The target was a peroxiredoxin from Pseudomonadota, a member of a group of enzymes that reduce peroxides.

Target sequence: MDGPPEAGGHNLGVRPMEMLLLGMGGCTAFDVVLILRKARQAVADCVVEIEAERATENPKVFTSIHVHFIVSGRDLKPTQVERAVTLSAEKYCSASIMLSKAVPITHDFEIREA

The 70-residue minibinder started from this sequence: DDDDDNDPYINLRILLYMNDAGDYVLPVRIKTPRDVRDMTIYIRRDGKIITVRIYDADGNLKATFIFILN

Backbone model:
Amino acid sequence: MDGPPEAGGHNLGVRPMEMLLLGMGGCTAFDVVLILRKARQAVADCVVEIEAERATENPKVFTSIHVHFIVSGRDLKPTQVERAVTLSAEKYCSASIMLSKAVPITHDFEIREA
Amino acid sequence: DDDDDNDPYINLRILLYMNDAGDYVLPVRIKTPRDVRDMTIYIRRDGKIITVRIYDADGNLKATFIFILN
């Protein structure tokens, strides 16, 4: 059961392939914040921007996925942020390895003072 | 009608945090060639039951999903 009917109007719900990206993005954002807090970094939050492209023919599978991390905090050390992002991606390894058999996944990050 | 899940690309912006009640809260912006949608998703686990609630930008509940784990 995929969920209740839409409430009307344009696209007020989450489409199925969007739900897949949402799960991936949420979990990896959580890992970055946790790792940074364990490293005693003054992280405020982590926003994840995901860009995904899809095949032109059915089934419209993902053909590329890029994950951009926006990490906000006070006096964050860039080396610690880079390490946290890398560890988060590697904690995603089983899912990423499975997905990478079908789609390339890349990532980068930026830091913002909060 | 066509499956609404046919956009050639999808951009998502996601923030994840846990509120005081223990819900995971996800403010989300979804951008495709057709539209831009802002929503907030609440995920609560109560034992083997996971409840997901999706609210639009005006705070209206648009969807509820209930998953039962084994």

The site comprised a target strand running from A44 to R54, neighboring helical residues including E18, L21, L22 and F30, and a loop bearing V14 and R15. The binder's first strand paired with the target strand through backbone hydrogen bonds from I10, L12 and I14. All structures and binding effects described here were computed, not measured. Each trial applied swaps to the incumbent, the best binder up to that point.

## Trial 1

Taken together, P to F at position 8, L to R at position 15 and Y to W at position 24 appeared to favor predicted binding. In the binder's opening loop, F8 kept the backbone hydrogen bond to target R54 and added contact with T56. On the first strand, the arginine formed a salt bridge with target D45, which leucine had only rested against. On the second, the larger W24 ring reached target V33 as well as F30. Better charge pairing and wider nonpolar coverage may both have contributed, and all three swaps were carried forward.

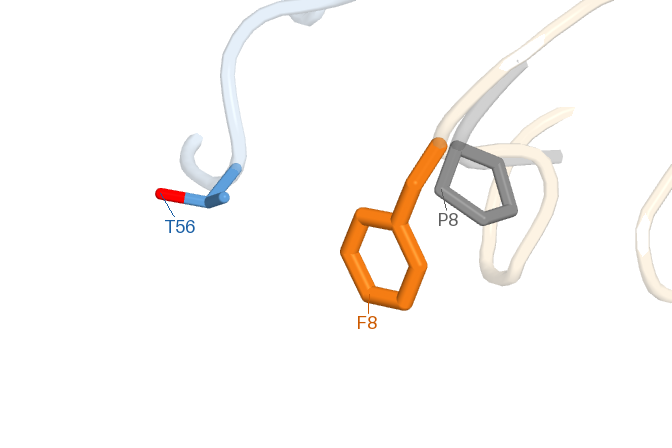
P to F at position 8 beside target T56, with the old side chain gray, the new one orange and the target blue. The close-ups each come from a single predicted structure, whose polar contacts are dashed; the text goes by what most predictions agree on, which may be fewer bonds.

## Trial 2

With D to A at position 1 and D to A at position 35, modelled binding was probably looser than the incumbent's. Binder D1 had only grazed target N58, whereas D35, on the third strand, had formed a salt bridge with target R15. Neither alanine held a contact, and the lost charge pair seemed the likelier cost.

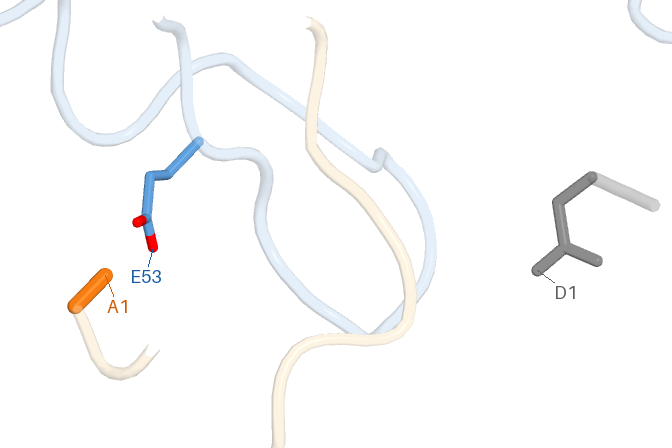
D to A at position 1 with target E53, the old binder overlaid on the new pose.

## Trial 3

After N to V at position 11, R to N at position 37 and I to G at position 41, the predicted interface was less stable. Binder V11 settled against target E51. On the third strand, N37 kept a hydrogen bond to the target G13 backbone but lost the salt bridge to E18, while glycine gave up the contact with target L22. Either loss could have mattered, as could glycine's poor fit to strands.

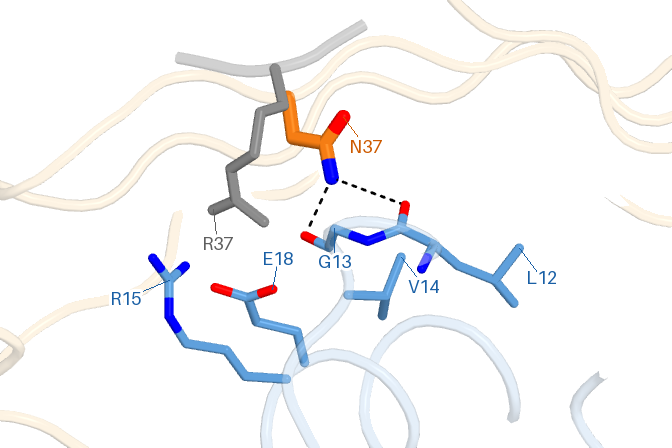
R to N at position 37 near target G13, R15 and E18.

## Trial 4

For Y to L at position 9, L to E at position 12, Y to D at position 17 and R to E at position 34, predicted binding was far lower. The variant could not be placed reliably, so its contacts were unknown. Binder L12 had lain against target L21 and L22, where burying a carboxylate would probably be costly, although the other swaps may have shared the blame.

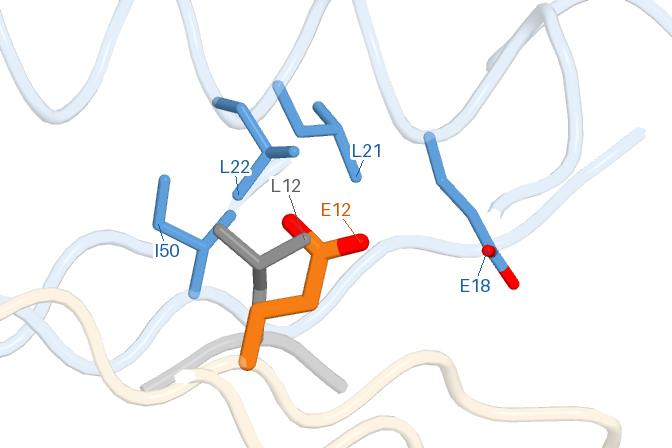
L to E at position 12 among target E18, L21, L22 and I50.

## Trial 5

For this binder, F to W at position 8, I to F at position 14, V to E at position 28 and R to K at position 37 were predicted to hinder binding severely. No dependable bound arrangement emerged. Binder I14 had fitted against target L22 and G25, and V28 had also met L22. A bulky ring or a charge may have been poorly tolerated on that nonpolar surface.

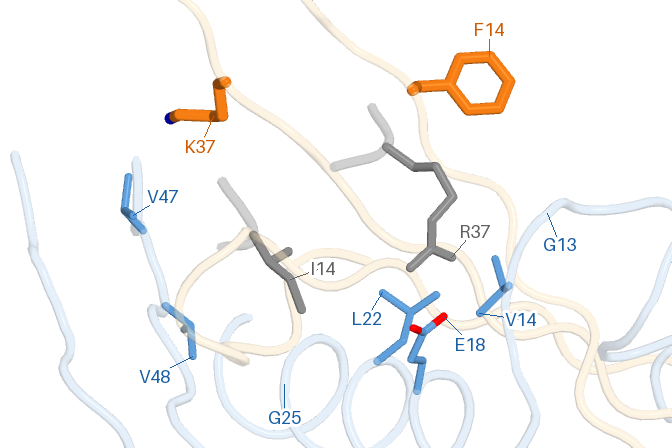
I to F at position 14 and R to K at position 37, overlaid on the earlier pose, near target G13, E18, L22 and G25.

## Trial 6

As a set, D to P at position 2, D to Y at position 7, K to L at position 62 and T to V at position 64 appeared to favor computed binding. On the binder's fifth strand, L62 made a nonpolar contact with target L12, and binder L26 now met target F30. However, Y7 gave up the aspartate's salt bridge to target R15, and positions 2 and 64 stayed off the interface. The contacts identified no clear cause, but the variant became the incumbent.

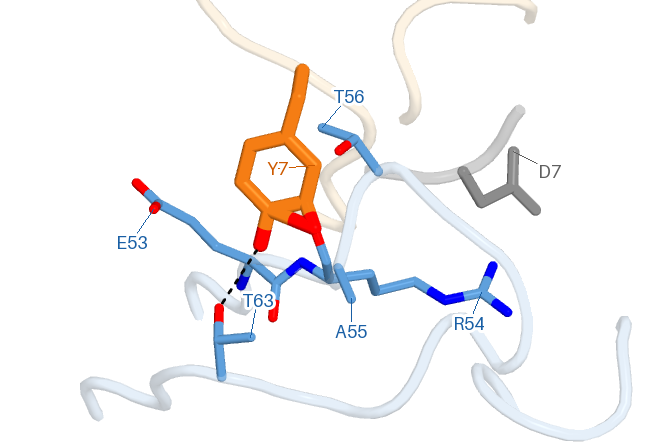
D to Y at position 7 near target E53, R54 and T56, the old binder overlaid on the new pose.

## Trial 7

The variant with F to L at position 8 and M to I at position 39 was predicted to bind more loosely than the incumbent. Binder L8 kept its backbone bond and reached target T56 and K60, while I39 still met target V14. Elsewhere, binder L26 and I43 both left target F30, an indirect loss that may have outweighed the gains.

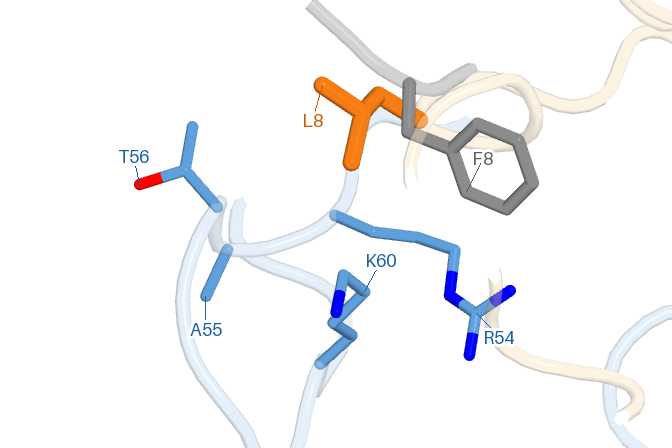
F to L at position 8 beside target R54, T56 and K60.

## Trial 8

The modelled interface after P to E at position 27 and D to R at position 38 was plausibly more stable. Neither position engaged the target before or after, but binder R29 gained a salt bridge with target E49. Proline lacks a backbone hydrogen-bond donor, so its removal may have regularized the second strand, though that swap was not tested alone. Both were kept.

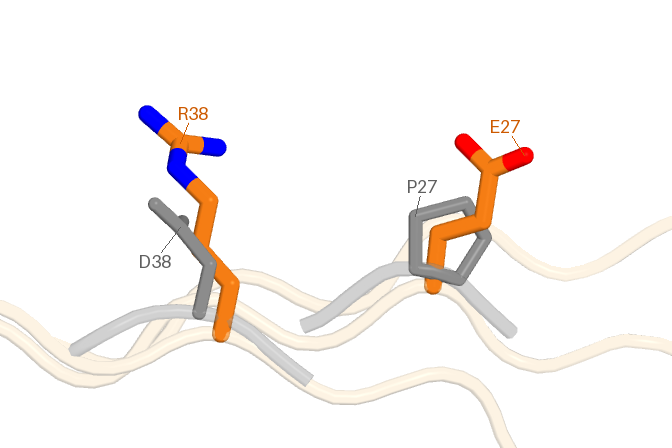
P to E at position 27 and D to R at position 38, with no target residue near enough to show.

## Trial 9

For Y to W at position 9 and R to D at position 13, computed binding was far lower. Either ring at position 9 only skimmed the target strand. Binder R13 had rested on target V47, whereas D13 lost that contact and brought a negative charge near target E49, suggesting repulsion. Binder N11 also lost its hydrogen bonds to target E49 and E51.

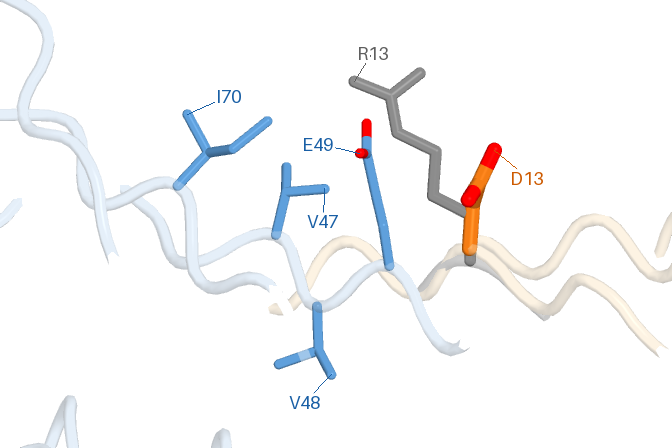
R to D at position 13 opposite target V47, V48 and E49.

## Trial 10

In this binder, R to A at position 15, R to F at position 29 and F to L at position 65 strongly hindered predicted binding. The first two swaps removed salt bridges to target D45 and E49, respectively, while position 65 had no lasting contact in either form. The result was consistent with the target's acidic strand preferring basic partners.

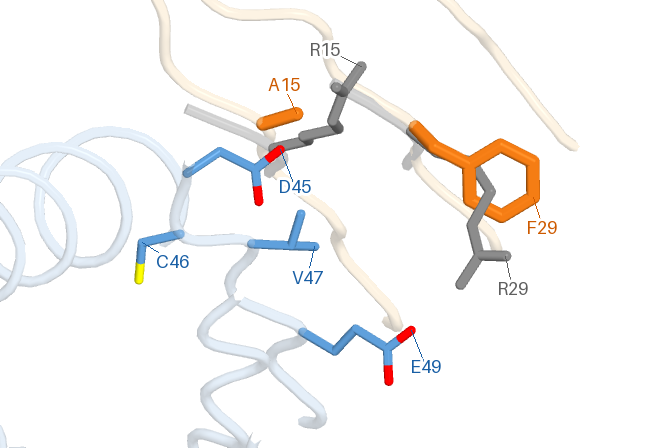
R to A at position 15 and R to F at position 29 with target D45, V47 and E49.

## Trial 11

Taken as a pair, L to V at position 12 and I to F at position 43 appeared to disfavor modelled binding. The shorter valine kept its backbone bond to target I50 and its contact with L21, but no longer reached L22. Binder F43 lost the isoleucine's contact with target F30, and binder L26 also withdrew from that ring. Thinner nonpolar packing was the likely explanation.

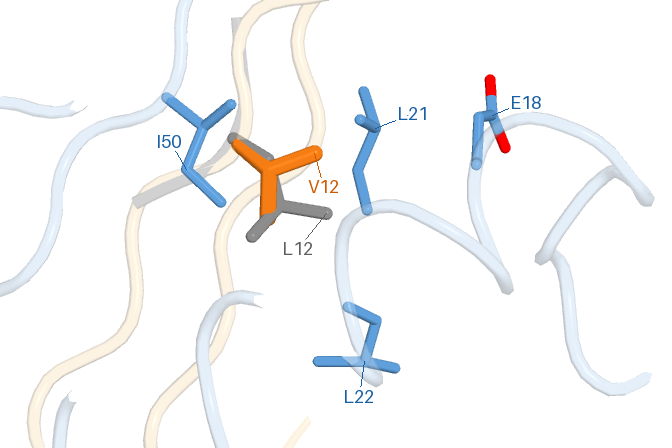
L to V at position 12 beside target L21, L22 and I50.

## Trial 12

With Y to D at position 7 and F to P at position 8, modelled binding was probably tighter than the incumbent's. Both swaps restored starting residues. Binder D7 regained its salt bridge to target R15, P8 kept the backbone bond to R54, and binder D5 settled against target P16 and M17. This firmer loop anchoring apparently outweighed lost polar contacts with target E49 and E51, and suggested that the aromatics had been passengers in earlier gains. The pair was carried forward.

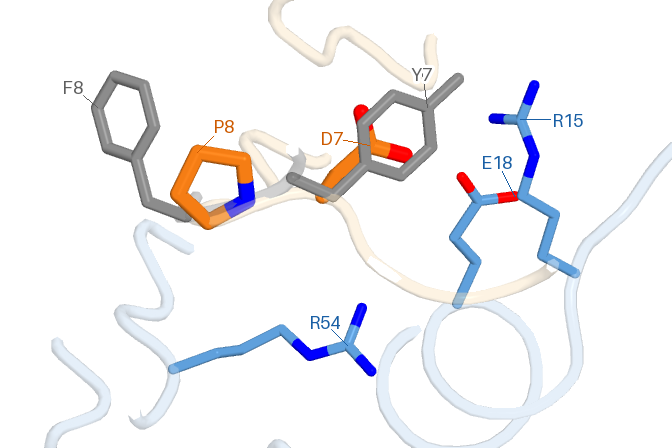
Y to D at position 7 and F to P at position 8 with target R15, E18 and R54.

## Trial 13

After I to E at position 10 and D to Y at position 35, the predicted interface was far less stable, and the binder's placement was uncertain. Binder I10 had nestled among target M17, E18, L21 and F62. A glutamate there would face both nonpolar surroundings and another acid, probably compounding the loss of the bridge between binder D35 and target R15.

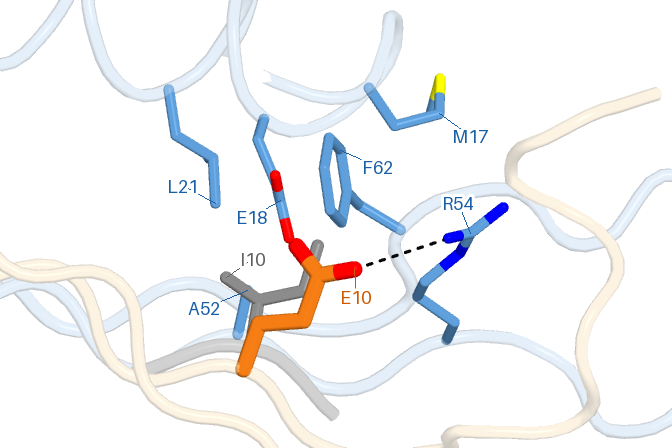
I to E at position 10 among target M17, E18, L21 and F62.

## Trial 14

For I to F at position 30 and D to Y at position 35, expected binding was lower. The phenylalanine added contact with target L22, and the tyrosine lay against target R15 and hydrogen-bonded to E18. These gains apparently failed to repay the lost salt bridge to target R15 and the retreat of binder D5 from target P16. The milder decline than in trial 13, which shared Y35, pointed to E10 as the larger problem there.

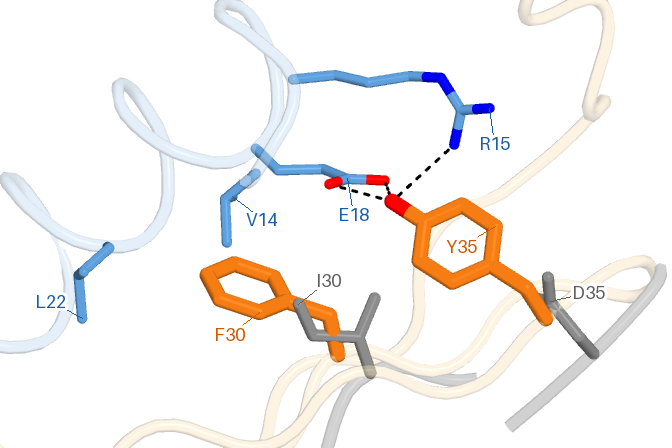
I to F at position 30 and D to Y at position 35 with target V14, R15, E18 and L22.

## Trial 15

For this binder, P to D at position 2 and L to K at position 62 were predicted to be roughly binding-neutral. Position 2 remained off the interface, and the lysine lost the leucine's contact with target L12, which therefore seemed to contribute little. The incumbent was retained.

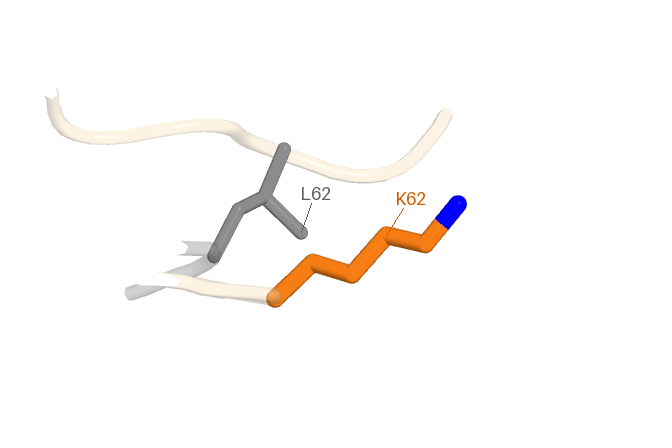
L to K at position 62, the old binder overlaid on the new pose, with no target residue near enough to show.

## Trial 16

Taken together, I to L at position 30, R to L at position 34 and I to W at position 43 appeared to disfavor predicted binding strongly. Binder L30 still met target V14 and E18, and W43 still met target F30. Loop position 34 lost its contact with target R15, and binder D5 left target P16 and M17. These changes did not clearly explain so large a decline.

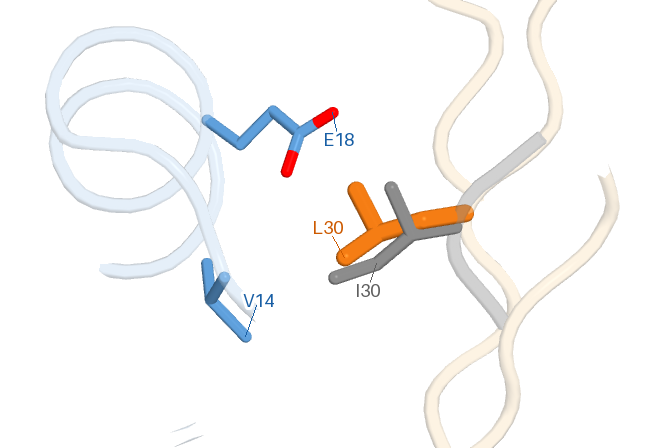
I to L at position 30 beside target V14 and E18.

## Trial 17

With D to W at position 7, I to W at position 10, R to W at position 34 and M to Y at position 39, computed binding was far looser than the incumbent's. Binder W7 lost the salt bridge to target R15. W10 kept its backbone bond but left target M17, L21 and F62, probably being too large for that recess. New contacts from W34 to target P4 and P5, and hydrogen bonds from Y39 to the target L12 and G13 backbone, did not compensate.

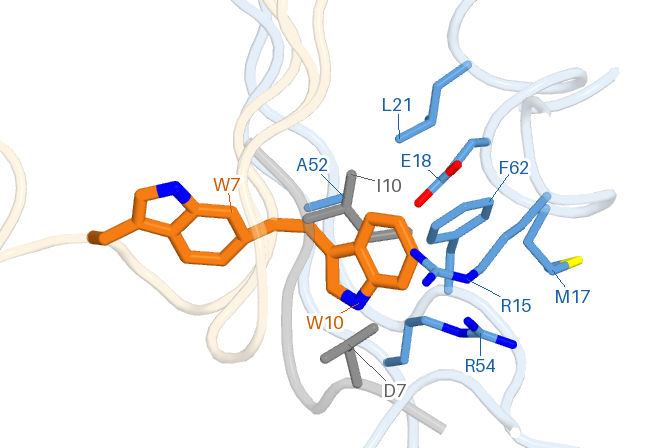
I to W at position 10 and D to W at position 7 near target R15, M17, L21 and F62.

## The resulting design

The best design came from trial 12 and was predicted to bind far better than the start. It carried P2, R15, W24, E27, R38, L62 and V64 in place of the original residues.

Final sequence: DPDDDNDPYINLRIRLYMNDAGDWVLEVRIKTPRDVRRMTIYIRRDGKIITVRIYDADGNLLAVFIFILN

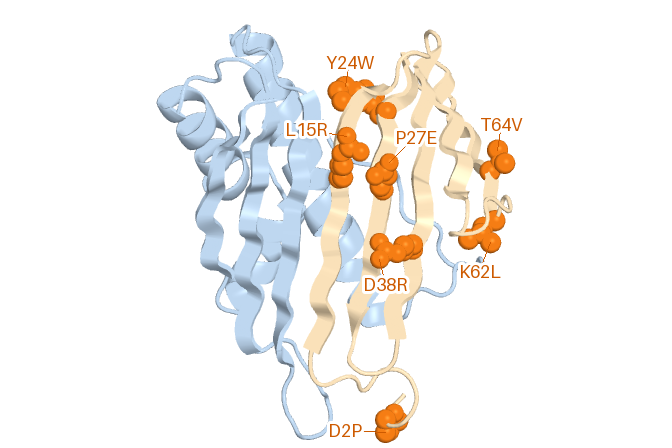
The final complex, with the target pale blue, the binder pale orange and side chains that differ from the start as orange spheres.

The predictions favored a binder strand paired with the target's, presenting aliphatic I10, L12, I14 and L16 to the helical surface. They also favored nonpolar cover from binder V28 on target L22, and from W24, L26 and I43 around target F30. Charges complemented this core: binder R13 and R15 faced target E49 and D45, binder R37 faced target E18, and binder D7 and D35 paired with target R15. In the opening loop, D5 and P8 held target R54.

Because swaps came in groups, the preferences of single positions remained inferences. On that basis, the predictions argued against acids at binder positions 10, 12, 13 and 28, aromatic rings at 10, 14 and 43, shorter side chains at 12 and 41, and removal of the aspartate at 35.